User: The target is a CENP-V/GFA domain-containing protein from Halomonadaceae.

Target sequence: MSNGPFYQGDCGCGAVTLMATGAPLGAADCDCPDCCGEDGSATRLLFWPEVSVQFAGGFDELEHHRARHGGEKLRCRRCQEWVLTIHEEAGIMALPAEVLPEMTEPVVDDAALLDRLGHR

Starting nanobody, numbered sequentially rather than by an antibody scheme: QVQLQESGGGLVQAGGSLRLSCAASGSILSIYPMTWYRQAPGKQREWVATMAPDGSTFYASSVEGRFTLSRDNAKNTVYLQMNSLKPEDTAVYYCNLQRFTTLYWGQGTQVTVSS

Model: All structures and outcomes here are computed predictions, not laboratory measurements.

User: What do the binder mutations I31H, Y32F, R99L and L103T do in the first trial?

Model: The design ranks far lower. Originally, Tyr32 in CDR1 rests on target Val51 and Leu103 in CDR3 on target Phe59, while Ile31 and Arg99 only graze the target. The variant has no reliable pose, so contacts cannot explain the drop.

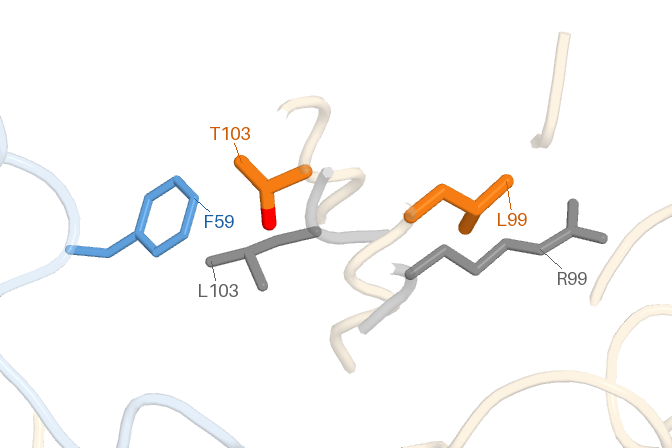
L103T and R99L are shown with target Phe59, with old side chains gray, new ones orange and target residues blue. In every panel, a dashed line is a polar contact in that particular model; the text follows the consensus of the predictions, so the two can differ.

User: What about Y32F, F100Y, T101K and L103V?

Model: Predicted affinity falls. In the starting CDR3, Phe100 nestles among target Glu50, Ile86, Glu88 and Gly91, its backbone hydrogen-bonded to Glu50, and Thr101 meets target His64. An added hydroxyl or charge may fit poorly there, but the new contacts are uncertain.

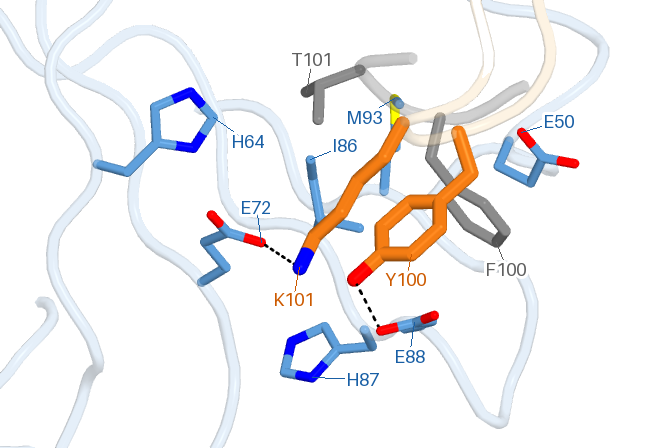
F100Y and T101K appear with target Glu50, His64 and Ile86.

User: And P33S, R99K, T101V and L103Y?

Model: This set ranks lower. Pro33 in CDR1 originally lies against target Gln54. Serine could loosen that loop, though without a dependable pose no single mutation can be blamed.

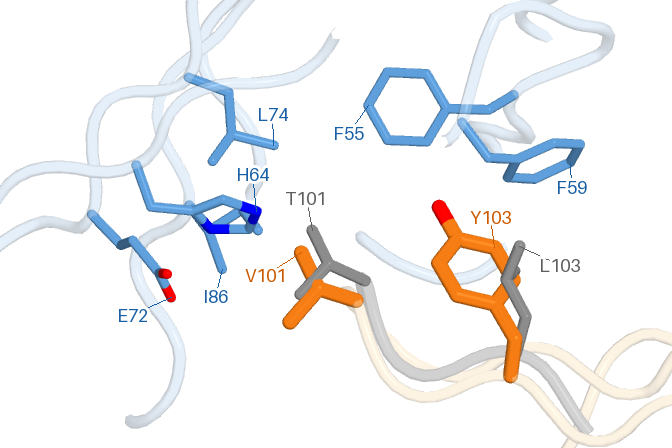
T101V and L103Y are drawn with target Phe59, His64 and Leu74.

User: How do F58L and L103Q fare?

Model: They are predicted to be tolerated, without a gain, so the start remains the working design. In CDR2, Leu58 keeps phenylalanine's contacts with target Phe6 and Thr21 and adds Asn3, while binder Gln103 still meets target Phe59. Target Gln54 loses its contact with binder Pro33 but gains a hydrogen bond with binder Asn96.

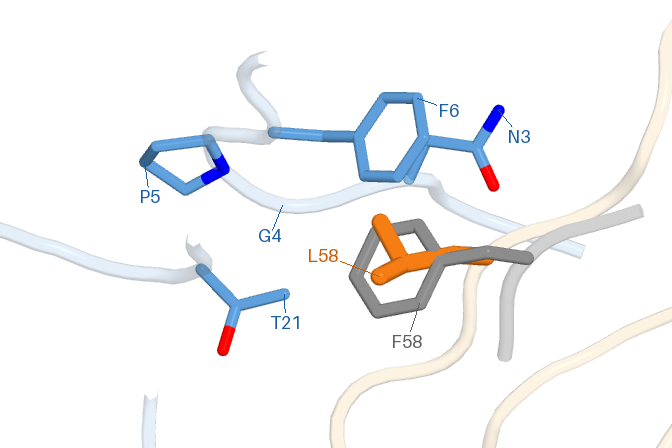
F58L is shown with target Asn3, Phe6 and Thr21.

User: What if F100Y is paired with T101V?

Model: The predicted effect is negative, and the binder's placement becomes uncertain. Tyrosine adds a hydroxyl to the ring that lay against target Ile86, and valine removes one beside target His64. Either shift in polarity could be responsible.

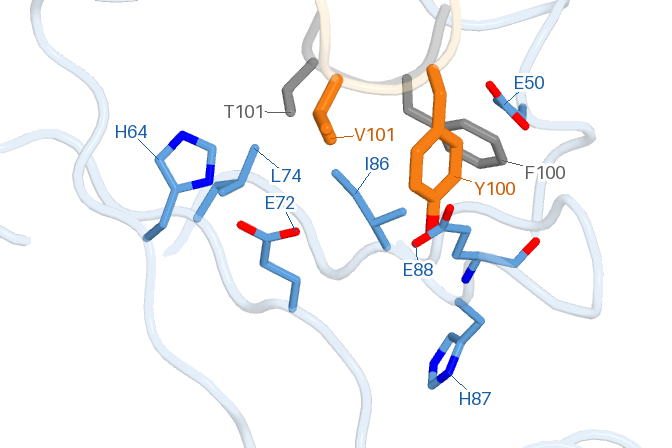
F100Y and T101V appear with target Glu50, His64 and Ile86.

User: What does T101A do alone?

Model: The modelled interface improves, and Ala101 enters the working design. Where threonine pressed on target His64, alanine only brushes His64, Phe55, Leu74 and Ile86. Binder framework Trp47 also gains a contact with target Ala56. A smaller side chain may let CDR3 settle more comfortably.

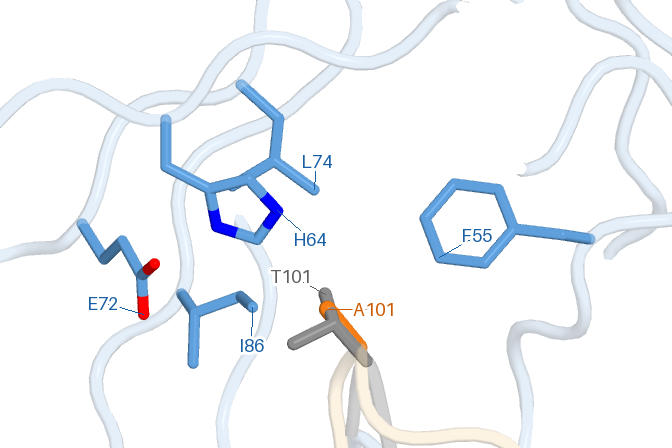
T101A is shown among target Phe55, His64, Leu74 and Ile86.

User: What follows from Q98L and F100N?

Model: Predicted affinity falls sharply, and no trustworthy pose emerges. In the working design, Gln98 in CDR3 hydrogen-bonds to the backbone of target Val53 and Phe55. Leucine's side chain cannot do that, and asparagine lacks the broad nonpolar face of binder Phe100, so both losses may matter.

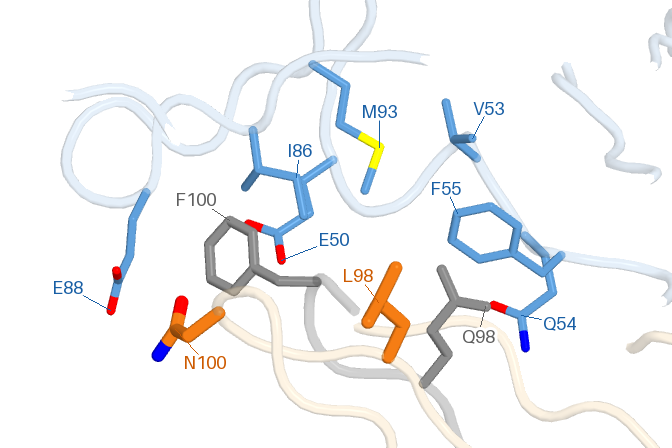
Q98L and F100N appear with target Glu50, Val53, Phe55 and Ile86.

User: How about I31K with F100I?

Model: The pair is predicted to be severely damaging. Isoleucine stays hydrophobic but may not replace a flat ring against target Ile86 and Gly91, while lysine brings charge to a position that skimmed target Val51. The pose is too uncertain to check either idea.

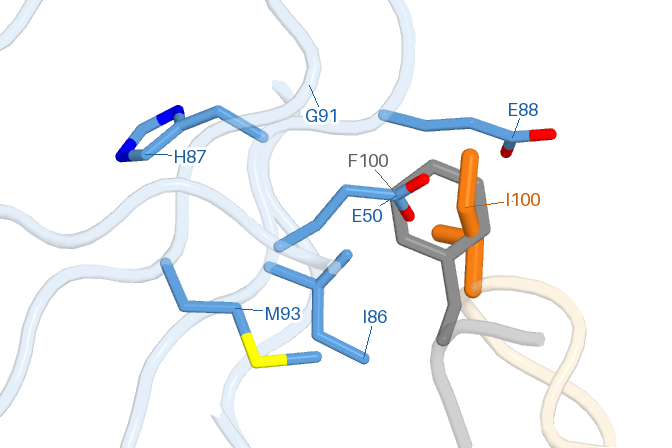
F100I is drawn with target Glu50, Ile86, Glu88 and Gly91.

User: And F58Y by itself?

Model: It ranks about the same and is not kept. Tyrosine preserves the ring's contacts with target Phe6 and Thr21 and reaches Gly4, while binder Trp47 loses its contact with target Ala56.

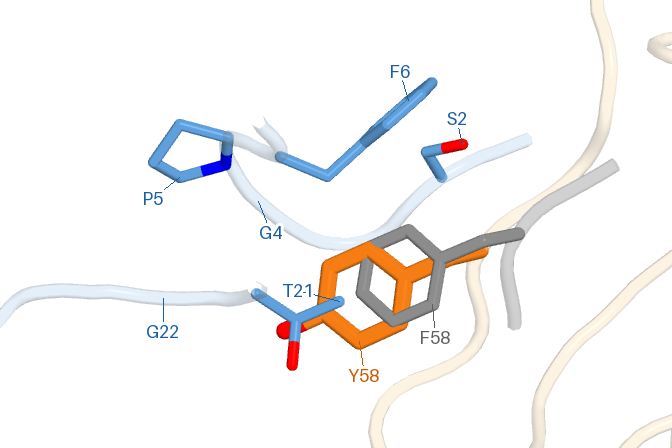
F58Y is shown with target Gly4, Phe6 and Thr21.

User: What happens with Y32K, R99V, F100Y and L103V?

Model: The design ranks far lower. The mutations alter side chains that met target Val51, Ile86 and Phe59, and the new contacts cannot be assigned. Every trial containing F100Y has fared worse, though none tests it alone.

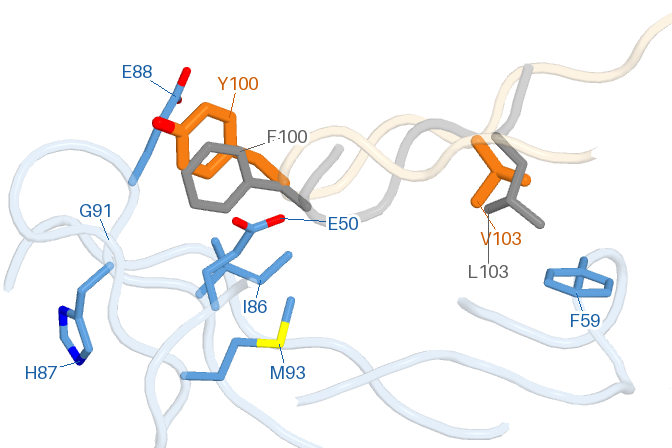
F100Y and L103V appear with target Glu50, Phe59 and Ile86.

User: What about P33F, T50P, R99P and F100S?

Model: The predicted effect is strongly negative, with no credible pose. Binder Pro33 had rested on target Val51 and Gln54, and Thr50 in CDR2 had grazed target Met19. New prolines could distort the backbone, and serine removes the ring at binder position 100, but these causes cannot be separated.

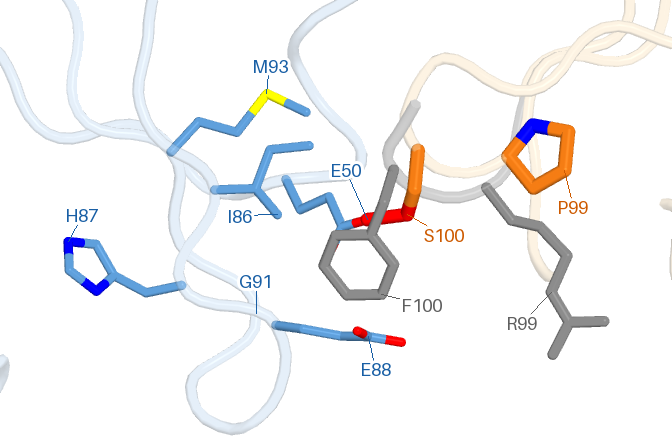
F100S and R99P are drawn with target Glu50, Ile86 and Glu88.

User: What does F58Y do together with L103M?

Model: Predicted affinity rises, and both join the working design. Tyr58 again adds target Gly4, and Met103 takes over leucine's contact with target Phe59. The backbones of binder Thr57 and Tyr59 gain hydrogen bonds to target Asn3 and Ser2, respectively. Since F58Y alone was neutral, methionine appears to matter, by itself or with tyrosine. Its flexible chain may adapt better to the target's ring.

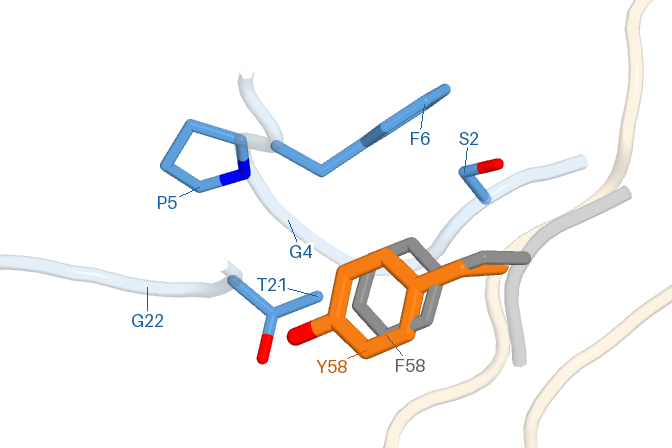
F58Y appears with target Ser2, Gly4, Phe6 and Thr21.

User: How does Y32W fare?

Model: The modelled interface deteriorates greatly. Tryptophan lies on target Val51 as tyrosine did, but binder Phe100 loses contact with target Gly91 and Met93. This suggests that a larger ring in CDR1 disturbs the seating of CDR3.

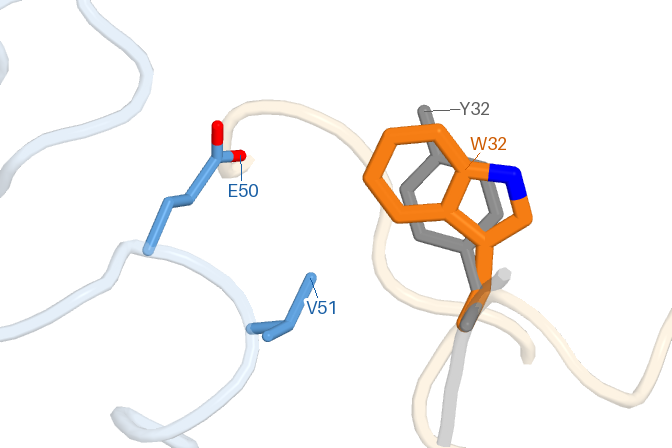
Y32W is shown with target Glu50 and Val51.

User: And Y32R, M34I, S56N and R99I?

Model: The set is predicted to be advantageous, and all four are carried forward. Arg32 exchanges tyrosine's contact with target Val51 for a salt bridge to target Glu50. That charge pairing is a plausible cause, though it is not isolated. Binder residue 34 still makes no lasting contact, residue 56 grazes target Ser2 instead of Asn3, and residue 99 still skims target Glu50. Binder Phe100 loses target Met93 here too, so that contact seems dispensable.

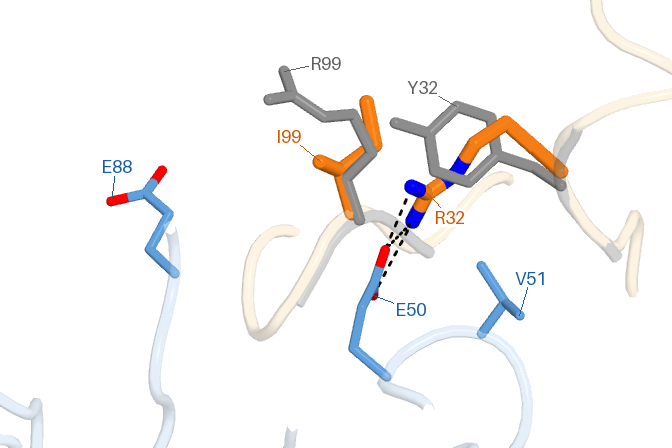
Y32R and R99I appear with target Glu50, Val51 and Glu88.

User: What comes of R32Y, Y58L, I99R and F100G?

Model: Predicted affinity falls steeply. The salt bridge disappears, and Gly100 keeps the backbone hydrogen bond to target Glu50 but none of the ring's packing. Those losses seem likelier causes than Leu58, which still meets target Phe6 and Thr21, or Arg99, which stays peripheral.

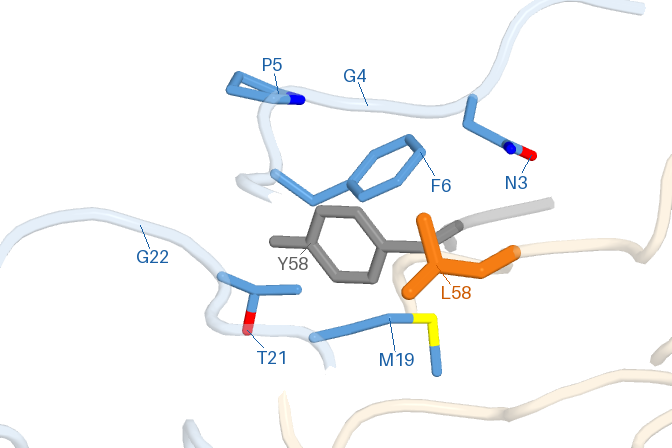
Y58L is drawn with target Asn3, Gly4, Phe6 and Thr21.

User: What about Q98S and A101L?

Model: This pair ranks much lower. Ser98 hydrogen-bonds to target Gln54 but loses glutamine's bonds to the Val53 and Phe55 backbone, probably because it is too short. Leu101 presses on target Leu74 and Ile86, which alanine only brushed. That added contact either crowds the site or fails to compensate.

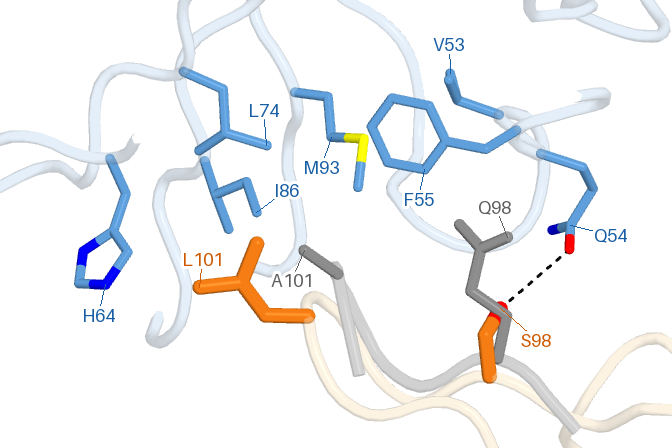
Q98S and A101L appear with target Val53, Gln54, Phe55, Leu74 and Ile86.

User: And R32V with I99H?

Model: The modelled interface deteriorates severely. Val32 makes no stable target contact, while His99, like isoleucine, merely grazes target Glu50. Losing the salt bridge is the likeliest explanation, although histidine may contribute.

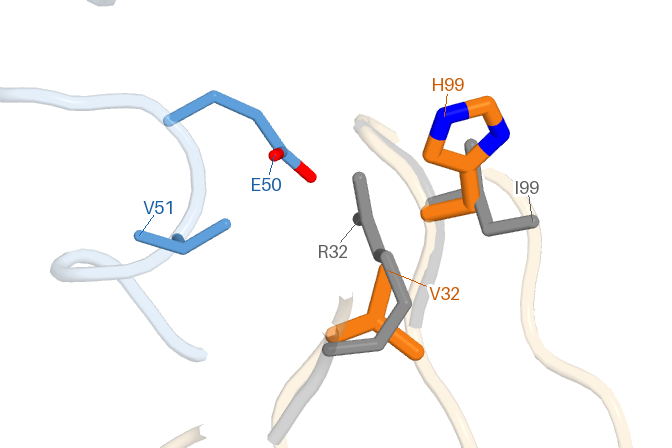
R32V and I99H are shown with target Glu50 and Val51.

User: Which design is best overall?

Model: The working design carrying Y32R, M34I, S56N, F58Y, R99I, T101A and L103M ranks far higher than the start, and its interface is predicted with confidence.

Its sequence: QVQLQESGGGLVQAGGSLRLSCAASGSILSIRPITWYRQAPGKQREWVATMAPDGNTYYASSVEGRFTLSRDNAKNTVYLQMNSLKPEDTAVYYCNLQIFATMYWGQGTQVTVSS

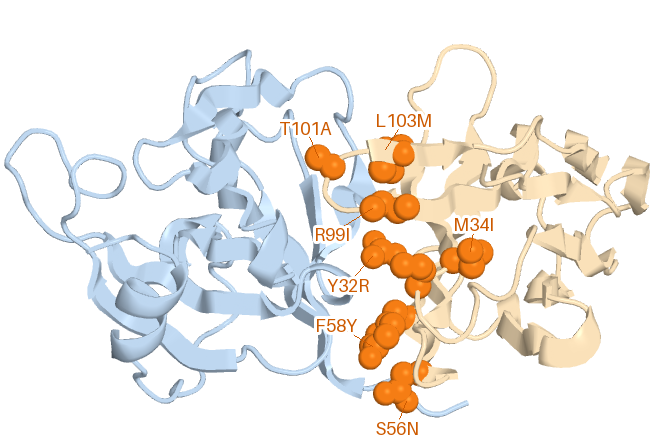
The final complex has the target in pale blue and the binder in pale orange, with side chains that differ from the start as orange spheres.

User: What does this target want from a binder?

Model: The predictions favor Gln98, a polar side chain long enough to reach the backbone of target Val53 and Phe55, and Phe100, a plain aromatic ring against target Glu50, Ile86, Glu88 and Gly91. They also favor a positive Arg32 opposite target Glu50. These preferences are inferred from combined mutations, whereas the benefit of a small Ala101 is isolated.

Around target Phe59, the best model places flexible, nonpolar Met103 and the framework aromatics Tyr37 and Trp105, with Tyr37 also bonding to the target's Phe55 backbone. Binder Trp47 covers target Met19 and Ala56, and binder Pro33 meets target Val51 and Gln54. Binder position 58 appears to accept an aromatic ring or leucine against target Phe6 and Thr21, while binder Tyr59 and Glu64 engage target Asn3.

The predictions argue against tryptophan at binder position 32 and, less directly, against losing the salt bridge, replacing Gln98 or Phe100, or adding bulk at 101.